Mutating a nanobody against an archaeal UPF0248 protein

The target is UPF0248 protein A7316_03630, from unclassified Candidatus Altiarchaeales.

Target sequence: MGKIDFEKEVMEKDALNRIMWDPKLNPDDFEICYADRSELKRVNFSDIRVDGDFMVMGDKIIPVHRIRKIIRKGRVVWDKRRV

Starting nanobody, numbered sequentially along the chain: QVQLQESGGGLVQPGGSLRLSCAASGRTFSSDVMSWFRQAPGKEREFVATASSSGSSAFYADSVQGRFTVSRDNAKNTVYLQMNSLKPEDTAVYYCAIKRRDDSGRWKFYWGQGTQVTVSS

This is the structural model for those sequences.
Amino acid sequence: MGKIDFEKEVMEKDALNRIMWDPKLNPDDFEICYADRSELKRVNFSDIRVDGDFMVMGDKIIPVHRIRKIIRKGRVVWDKRRV
Amino acid sequence: QVQLQESGGGLVQPGGSLRLSCAASGRTFSSDVMSWFRQAPGKEREFVATASSSGSSAFYADSVQGRFTVSRDNAKNTVYLQMNSLKPEDTAVYYCAIKRRDDSGRWKFYWGQGTQVTVSS
Repeated sequence: MGKIDFEKEVMEKDALNRIMWDPKLNPDDFEICYADRSELKRVNFSDIRVDGDFMVMGDKIIPVHRIRKIIRKGRVVWDKRRV
Repeated sequence: QVQLQESGGGLVQPGGSLRLSCAASGRTFSSDVMSWFRQAPGKEREFVATASSSGSSAFYADSVQGRFTVSRDNAKNTVYLQMNSLKPEDTAVYYCAIKRRDDSGRWKFYWGQGTQVTVSS
């Protein structure tokens, strides 16, 4: 089963840049879970723009350190608590 | 639609330095993120570095971290790659890239022509 998991200690922006720029990955396969006040929200990677330390989603700008999980095709492939 | 032109490649001895440039023209957006890739003979094209659209931050492949620096001049629509402490394994054609959705809604890379970097005694 040739799944791609991000390595231990990969930071949020490193993971996002790999999704965007690795030619072997399809950005449409990914979802981002991030903290919004007391809620955990989920967004498709293709609905965000990664720019340095921020995710831009329409009129919202969310720091990447708010990301808690990254999901590929329904499977968690990155989890912030994996430090 | 968008055109990318790399320059600055050449032959350099191990331990040397080169500075690559990539100028973007045609249809460009201020929000575009520009990146560097490279391809050695017989190998797949691999990611090297990218700069944020503002140029304020950067992300690097592990193999070049600490040796290469990417920067961006938005007034010139140009991204640079400063390559220091060059090694023979850095020998490759270096490409500039933008990744966008095409007219069909599919993610597509837009590449420059490439510039050759050769690190050899």

All structures and binding effects here come from computation, and none has been measured.

Round 1 makes mutations T50V and R101D. The binder's Thr50, in CDR2, only grazes target Asn17 and Trp21. Arg101, in CDR3, forms a salt bridge with target Asp28 and a hydrogen bond to Ser46. In this variant, the predicted interaction is greatly weakened, and the starting design remains the running best. No reliable binding mode emerges. Aspartate facing Asp28 would turn attraction into repulsion, though the valine may also contribute.

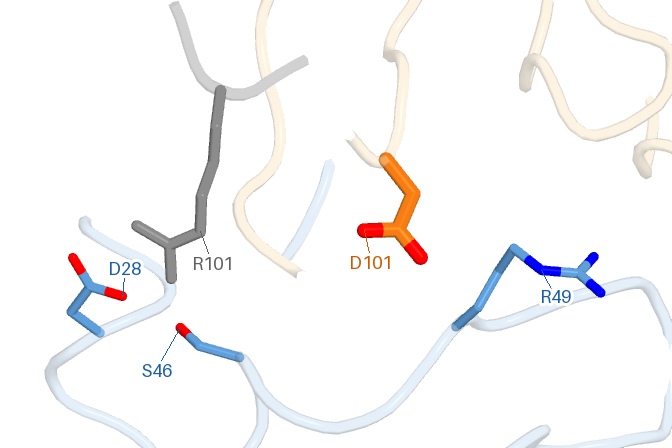
R101D laid onto the earlier pose near target Asp28, Ser46 and Arg49, with the old side chain gray, the new one orange and target residues blue. Only one of the repeated predictions is pictured each time, with dashes for its possible hydrogen bonds; the text follows the consensus of the predictions, so the two can differ.

Round 2 tries V33T and K99R. Val33, in CDR1, packs against target Trp21. Lys99, in CDR3, lies against target Met20 and Trp21 and hydrogen-bonds to the Met20 backbone. Binding rises sharply, per model, and both mutations enter the running best. Thr33 stays on Trp21. Arg99 keeps the lysine's contacts and adds a hydrogen bond to the backbone of target Leu25 and packing against Pro27. The binder's Ser57 also gains a hydrogen bond to target Asp51. Arginine's branched tip can bridge backbone carbonyls, a plausible source of the gain, although this round cannot separate the two mutations.

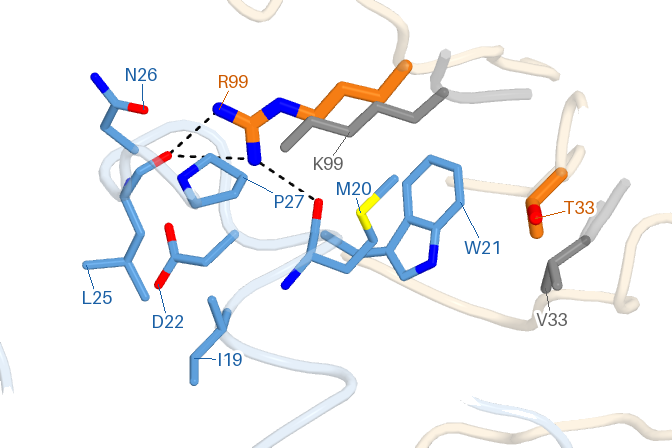
K99R and V33T, with target Met20, Trp21, Leu25 and Pro27.

Round 3 makes R99Y, replacing the arginine that links the target's Met20 and Leu25 backbones. Under R99Y, predicted binding is far worse, so Arg99 stays. The complex cannot be placed with confidence. A rigid, uncharged ring probably cannot reproduce those hydrogen bonds.

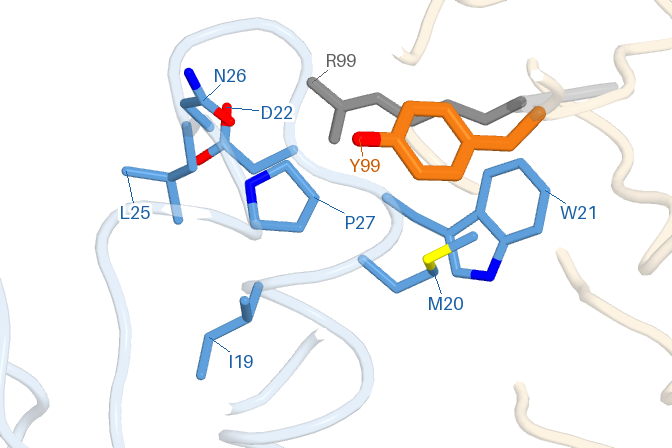
R99Y laid onto the earlier pose, with target Met20, Trp21 and Leu25.

Round 4 makes T50N, where the threonine now rests against target Trp21. Carrying T50N, the modelled complex appears more stable and becomes the running best. Asn50 trades that packing for a hydrogen bond to target Asn17, while the binder's Ser57 loses its bond to target Asp51. The amide likely suits this spot because it gives a polar helix residue a matching partner.

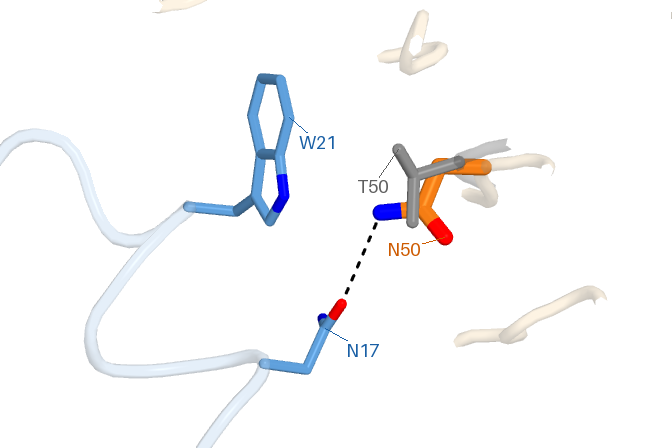
T50N, with target Asn17 and Trp21.

Round 5 combines F29S in CDR1 with R100M in CDR3. Neither original residue contacts the target consistently. With both applied, predicted binding is roughly maintained, and the running best stands. The new residues make no steady contact either. Elsewhere, binder Ser52 and Ser54 gain hydrogen bonds to target Asp51, and Arg99 gains one to the target's Ile19 backbone, while Thr33, Ser35 and Arg99 come off target Trp21. These changes may offset one another.

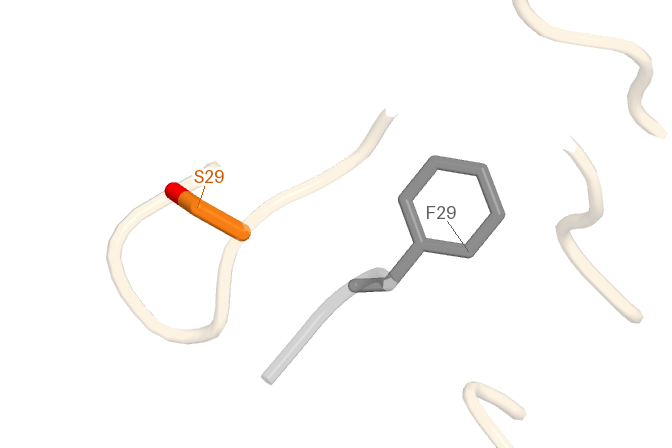
F29S, with no target residue near enough to draw.

Round 6 makes T28V at a CDR1 position with no lasting target contact. In the T28V variant, the computed interaction is preserved, and the mutation is not kept. Valine also stays clear of the target, which probably explains why losing the hydroxyl matters little.

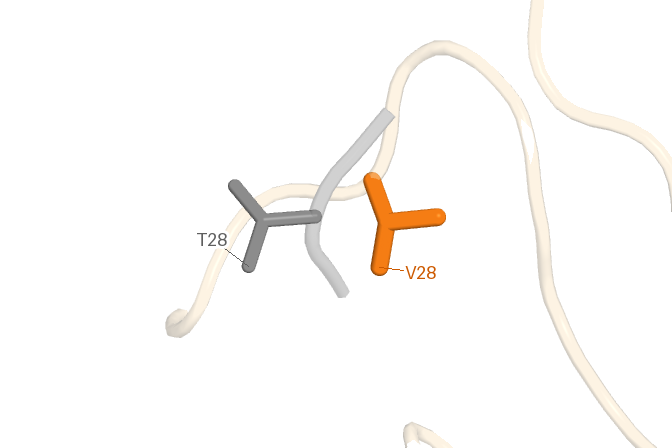
T28V, with no target residue within drawing range.

Round 7 tries R100M alone, at an arginine that does not engage the target. Binding holds steady, per model, and the running best is unchanged. Methionine finds no stable partner either. Although it sits between two contacting arginines, this position does not seem to need a charge.

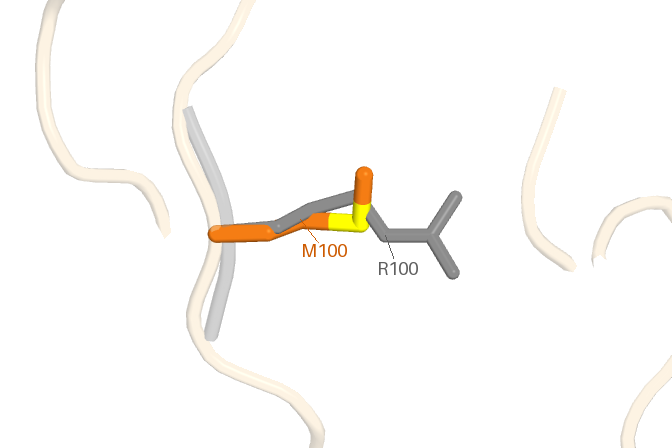
R100M, with no target residue close enough to show.

Round 8 makes N50T and R99K. Asn50 bonds to target Asn17, and Arg99 to the target's Met20 and Leu25 backbones. Under this pair, predicted binding is far worse, and neither is kept. Thr50 only brushes Asn17 and Trp21. Lys99 packs much as arginine does and keeps the Met20 bond but misses Leu25, and binder Phe59 loses target Lys13. The drop exceeds the step seen at position 50 in round 4, suggesting that positive charge alone is not enough at position 99.

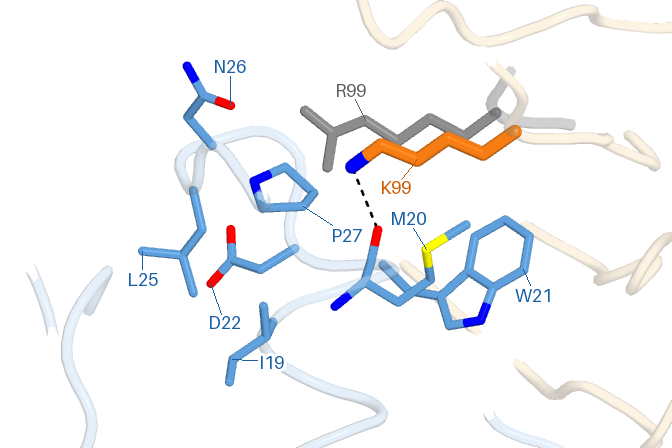
R99K, with target Met20, Trp21, Leu25 and Pro27.

Round 9 makes W107P in CDR3. The tryptophan covers target Met20 and Pro27 and hydrogen-bonds to Asp28 and Ser46. Carrying W107P, the modelled complex appears much less stable than the running best, so Trp107 stays. Proline touches target Pro27 and Asp28 but loses Met20 and both bonds. Binder Thr33, Ser35 and Arg99 also leave target Trp21. New contacts from Arg99 to the target's Ile19 backbone and from Trp111 to target Pro23 do not compensate. Proline lacks the indole's broad face and donor, and may also reshape the loop.

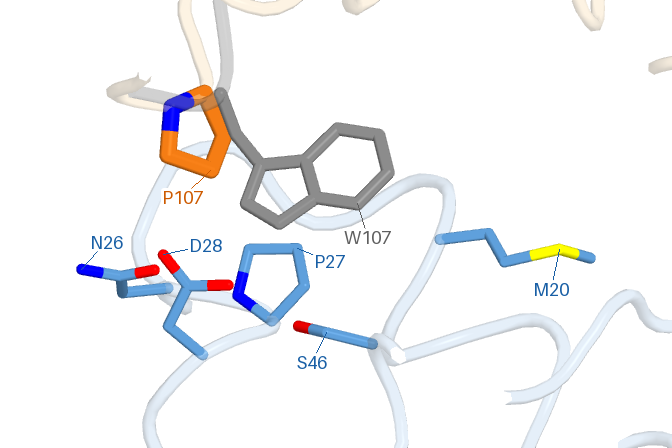
W107P, with target Met20, Pro27, Asp28 and Ser46.

Round 10 pairs N50T with R101K. Asn50 bonds to target Asn17, and Arg101 pairs with target Asp28. With these applied, predicted binding is reduced, and the running best stands. Lys101 keeps the salt bridge, while Thr50 returns to target Trp21. Binder Ser52 gains a bond to target Asp51, and Trp107 packs against target Ser46. Undoing round 4 could explain the loss, so lysine may be tolerable at position 101.

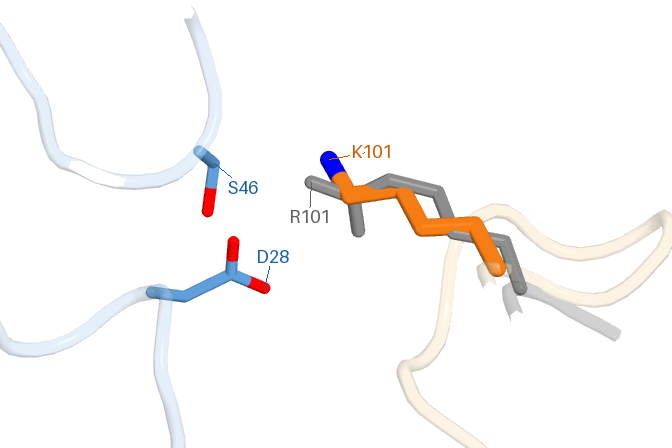
R101K, with target Asp28 and Ser46.

Round 11 makes F59D and A97F. Phe59, in CDR2, lies against Lys13, Asp14 and Asn17 of a target helix, and Ala97, in CDR3, scarcely reaches target Trp21. In this variant, the predicted interaction is greatly weakened, and both mutations are dropped. No dependable pose is found. Asp59 would remove a packing surface and put negative charge near Asp14, while Phe97 could crowd Trp21. Either might be responsible.

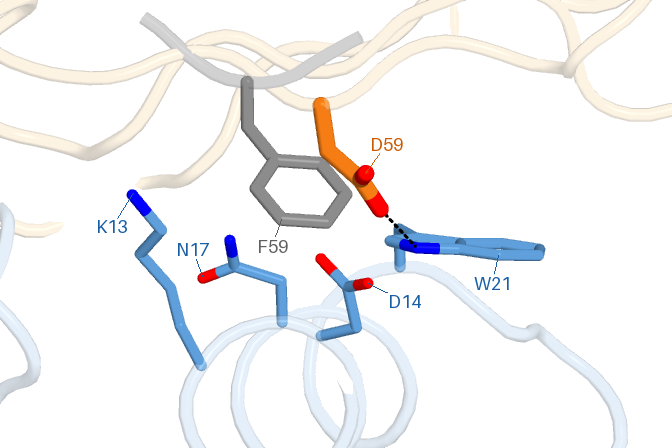
F59D, with target Lys13, Asp14, Asn17 and Trp21.

Round 12 tries S52T in CDR2, where the serine just skims target Asp51. Binding holds steady, per model, and Ser52 is retained. Threonine makes only glancing contact with target Val50, Asp51 and Gly52, so its extra methyl seems to add little.

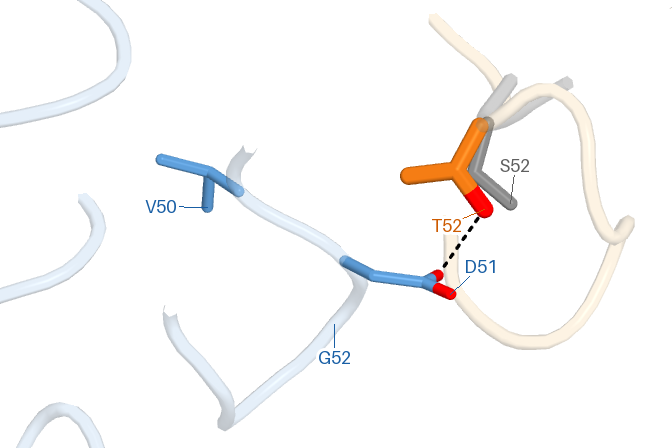
S52T, with target Val50, Asp51 and Gly52.

Round 13 combines S57T and R101Y. Ser57, in CDR2, is in faint contact with target Gly52, and Arg101 holds the salt bridge to target Asp28. Under this pair, predicted binding is worse, and the running best stands. Thr57 settles against Gly52, and Tyr101 against target Ser46. Binder Trp107 gains packing on target Phe45 and Ser46 but loses its bond to Asp28. The added packing probably cannot repay the loss of both polar links to Asp28, though neither mutation is tested alone.

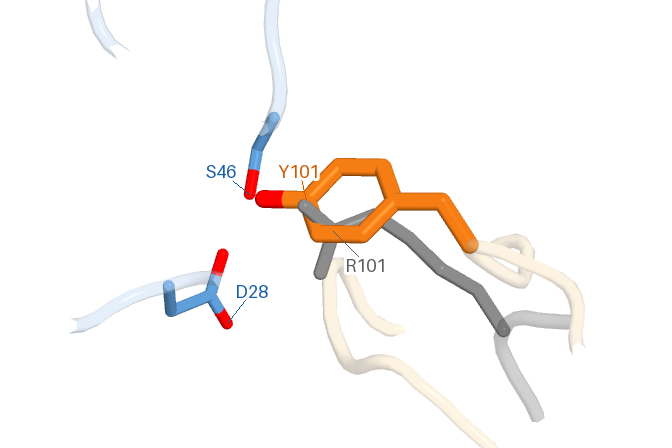
R101Y, with target Asp28 and Ser46.

Round 14 makes S52L and R101T, replacing the serine at the edge of target Asp51 and the arginine paired with target Asp28. Carrying both, the modelled complex appears much less stable than the running best, and neither is kept. Leu52 only grazes target Asn17, and Thr101 has no steady contact. Binder Arg99 exchanges its bond to the target's Met20 backbone for bonds at Ile19 and Asp22, while Thr33 and Ser35 leave target Trp21. The missing salt bridge and the bulkier leucine could both contribute.

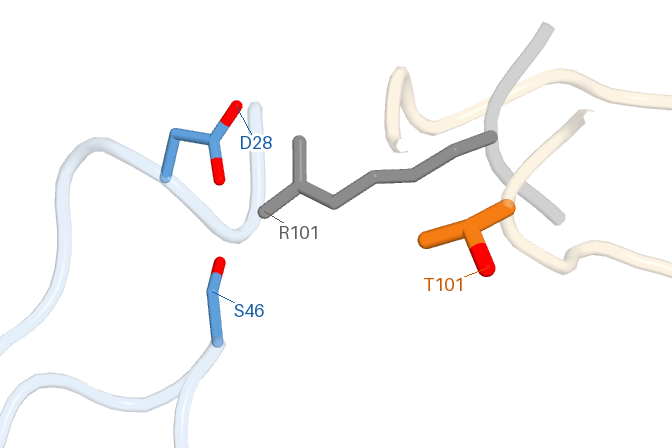
R101T, with target Asp28 and Ser46.

Round 15 makes S35R, at a small CDR1 residue that sits against target Trp21. With S35R applied, predicted binding is reduced, so Ser35 stays. Arginine still touches Trp21, but the binder's framework loses contacts: Phe37 with target Pro23, Phe47 with Trp21, and the Glu44 salt bridge with target Lys24. The long side chain likely props the two surfaces apart.

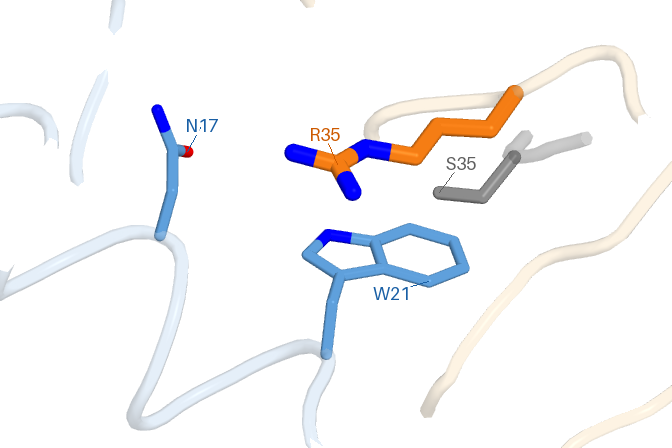
S35R, with target Asn17 and Trp21.

Round 16 pairs N50T with F109W. Asn50 bonds to target Asn17, and Phe109, in CDR3, packs against target Trp21 and Pro23. In this variant, the computed interaction is greatly weakened, and the running best stands. Thr50 lies on Trp21 and Trp109 keeps the phenylalanine's partners, yet binder Ser35, Phe37 and Arg99 all lose Trp21. The loss is larger than reversing round 4 would suggest, so the bigger ring may be displacing its neighbors.

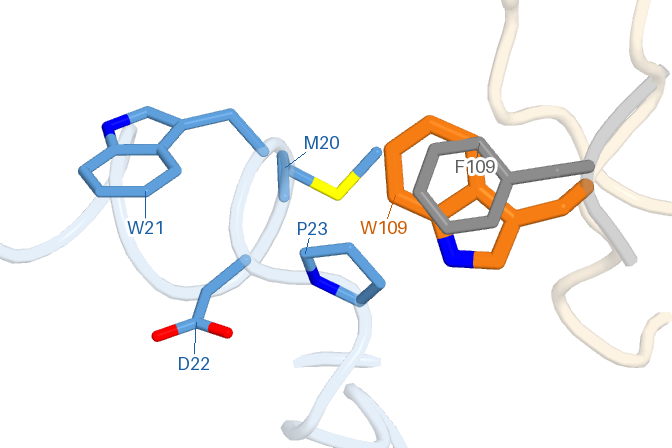
F109W, with target Met20, Trp21, Asp22 and Pro23.

Round 17 tries R99S, at the arginine that packs along target Met20, Trp21 and Pro27 and bonds to the backbone there. Binding drops steeply, per model, and Arg99 stays. No trustworthy arrangement of the complex results. Serine is probably too short to supply either the packing or the bridging bonds.

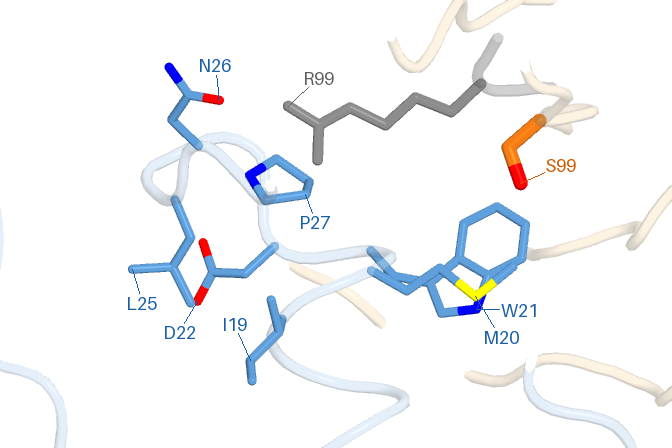
R99S, with target Met20, Trp21, Leu25 and Pro27.

Round 18 makes R99M, again replacing the link between the target's Met20 and Leu25 backbones. Under R99M, predicted binding is far worse, and the mutation is not kept. The binding mode is again uncertain. Methionine is long and flexible but has no side-chain donor, which suggests that packing alone is insufficient here.

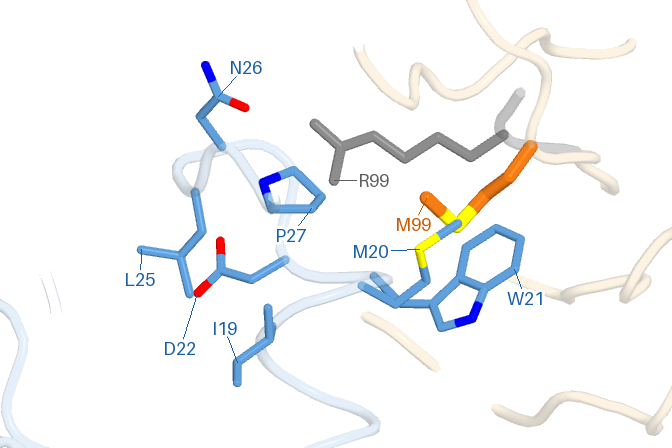
R99M laid onto the earlier pose, with target Met20, Trp21, Leu25 and Pro27.

The best design overall is the one from round 4, carrying V33T, T50N and K99R. It is predicted to bind far better than the starting nanobody, with moderate confidence in its interface.

Final sequence: QVQLQESGGGLVQPGGSLRLSCAASGRTFSSDTMSWFRQAPGKEREFVANASSSGSSAFYADSVQGRFTVSRDNAKNTVYLQMNSLKPEDTAVYYCAIRRRDDSGRWKFYWGQGTQVTVSS

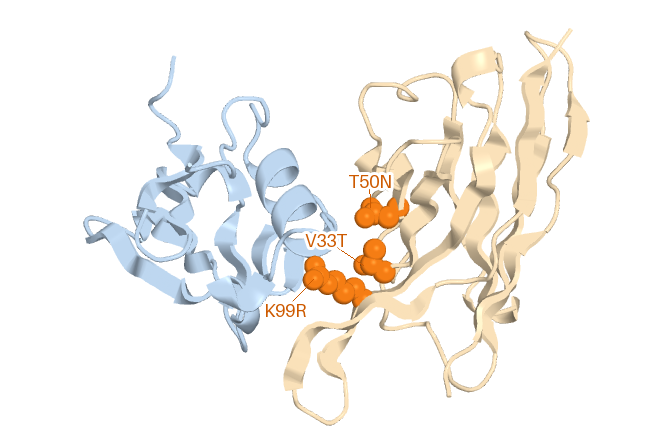
The final complex, with the target pale blue, the binder pale orange and the side chains that differ from the start as orange spheres.

The predictions favor a binder that surrounds target Trp21, using small side chains at 33 and 35, phenylalanines at 37, 47 and 109, and the stem of Arg99. Arginine is strongly preferred at 99, probably because it combines packing with hydrogen bonds to the target's Met20 and Leu25 backbones. Tyrosine, serine and methionine fare much worse there, and lysine appears to as well.

Around that center, the predictions favor asparagine at binder position 50 to bond with target Asn17, a positive residue at 101 to pair with target Asp28, and tryptophan at 107 to cover target Met20 and Pro27 while bonding to Asp28 and Ser46. The binder's Phe59 against the target helix and Glu44 opposite target Lys24 complete the modelled interface, though neither is tested alone. The conservative change at 52 and the changes at 28, 29 and 100 make little difference. The predictions argue against proline at 107 and arginine at 35. Less firmly, because those mutations come in pairs, they also disfavor added bulk at 97 or 109, aspartate at 59, and loss of the positive charge at 101.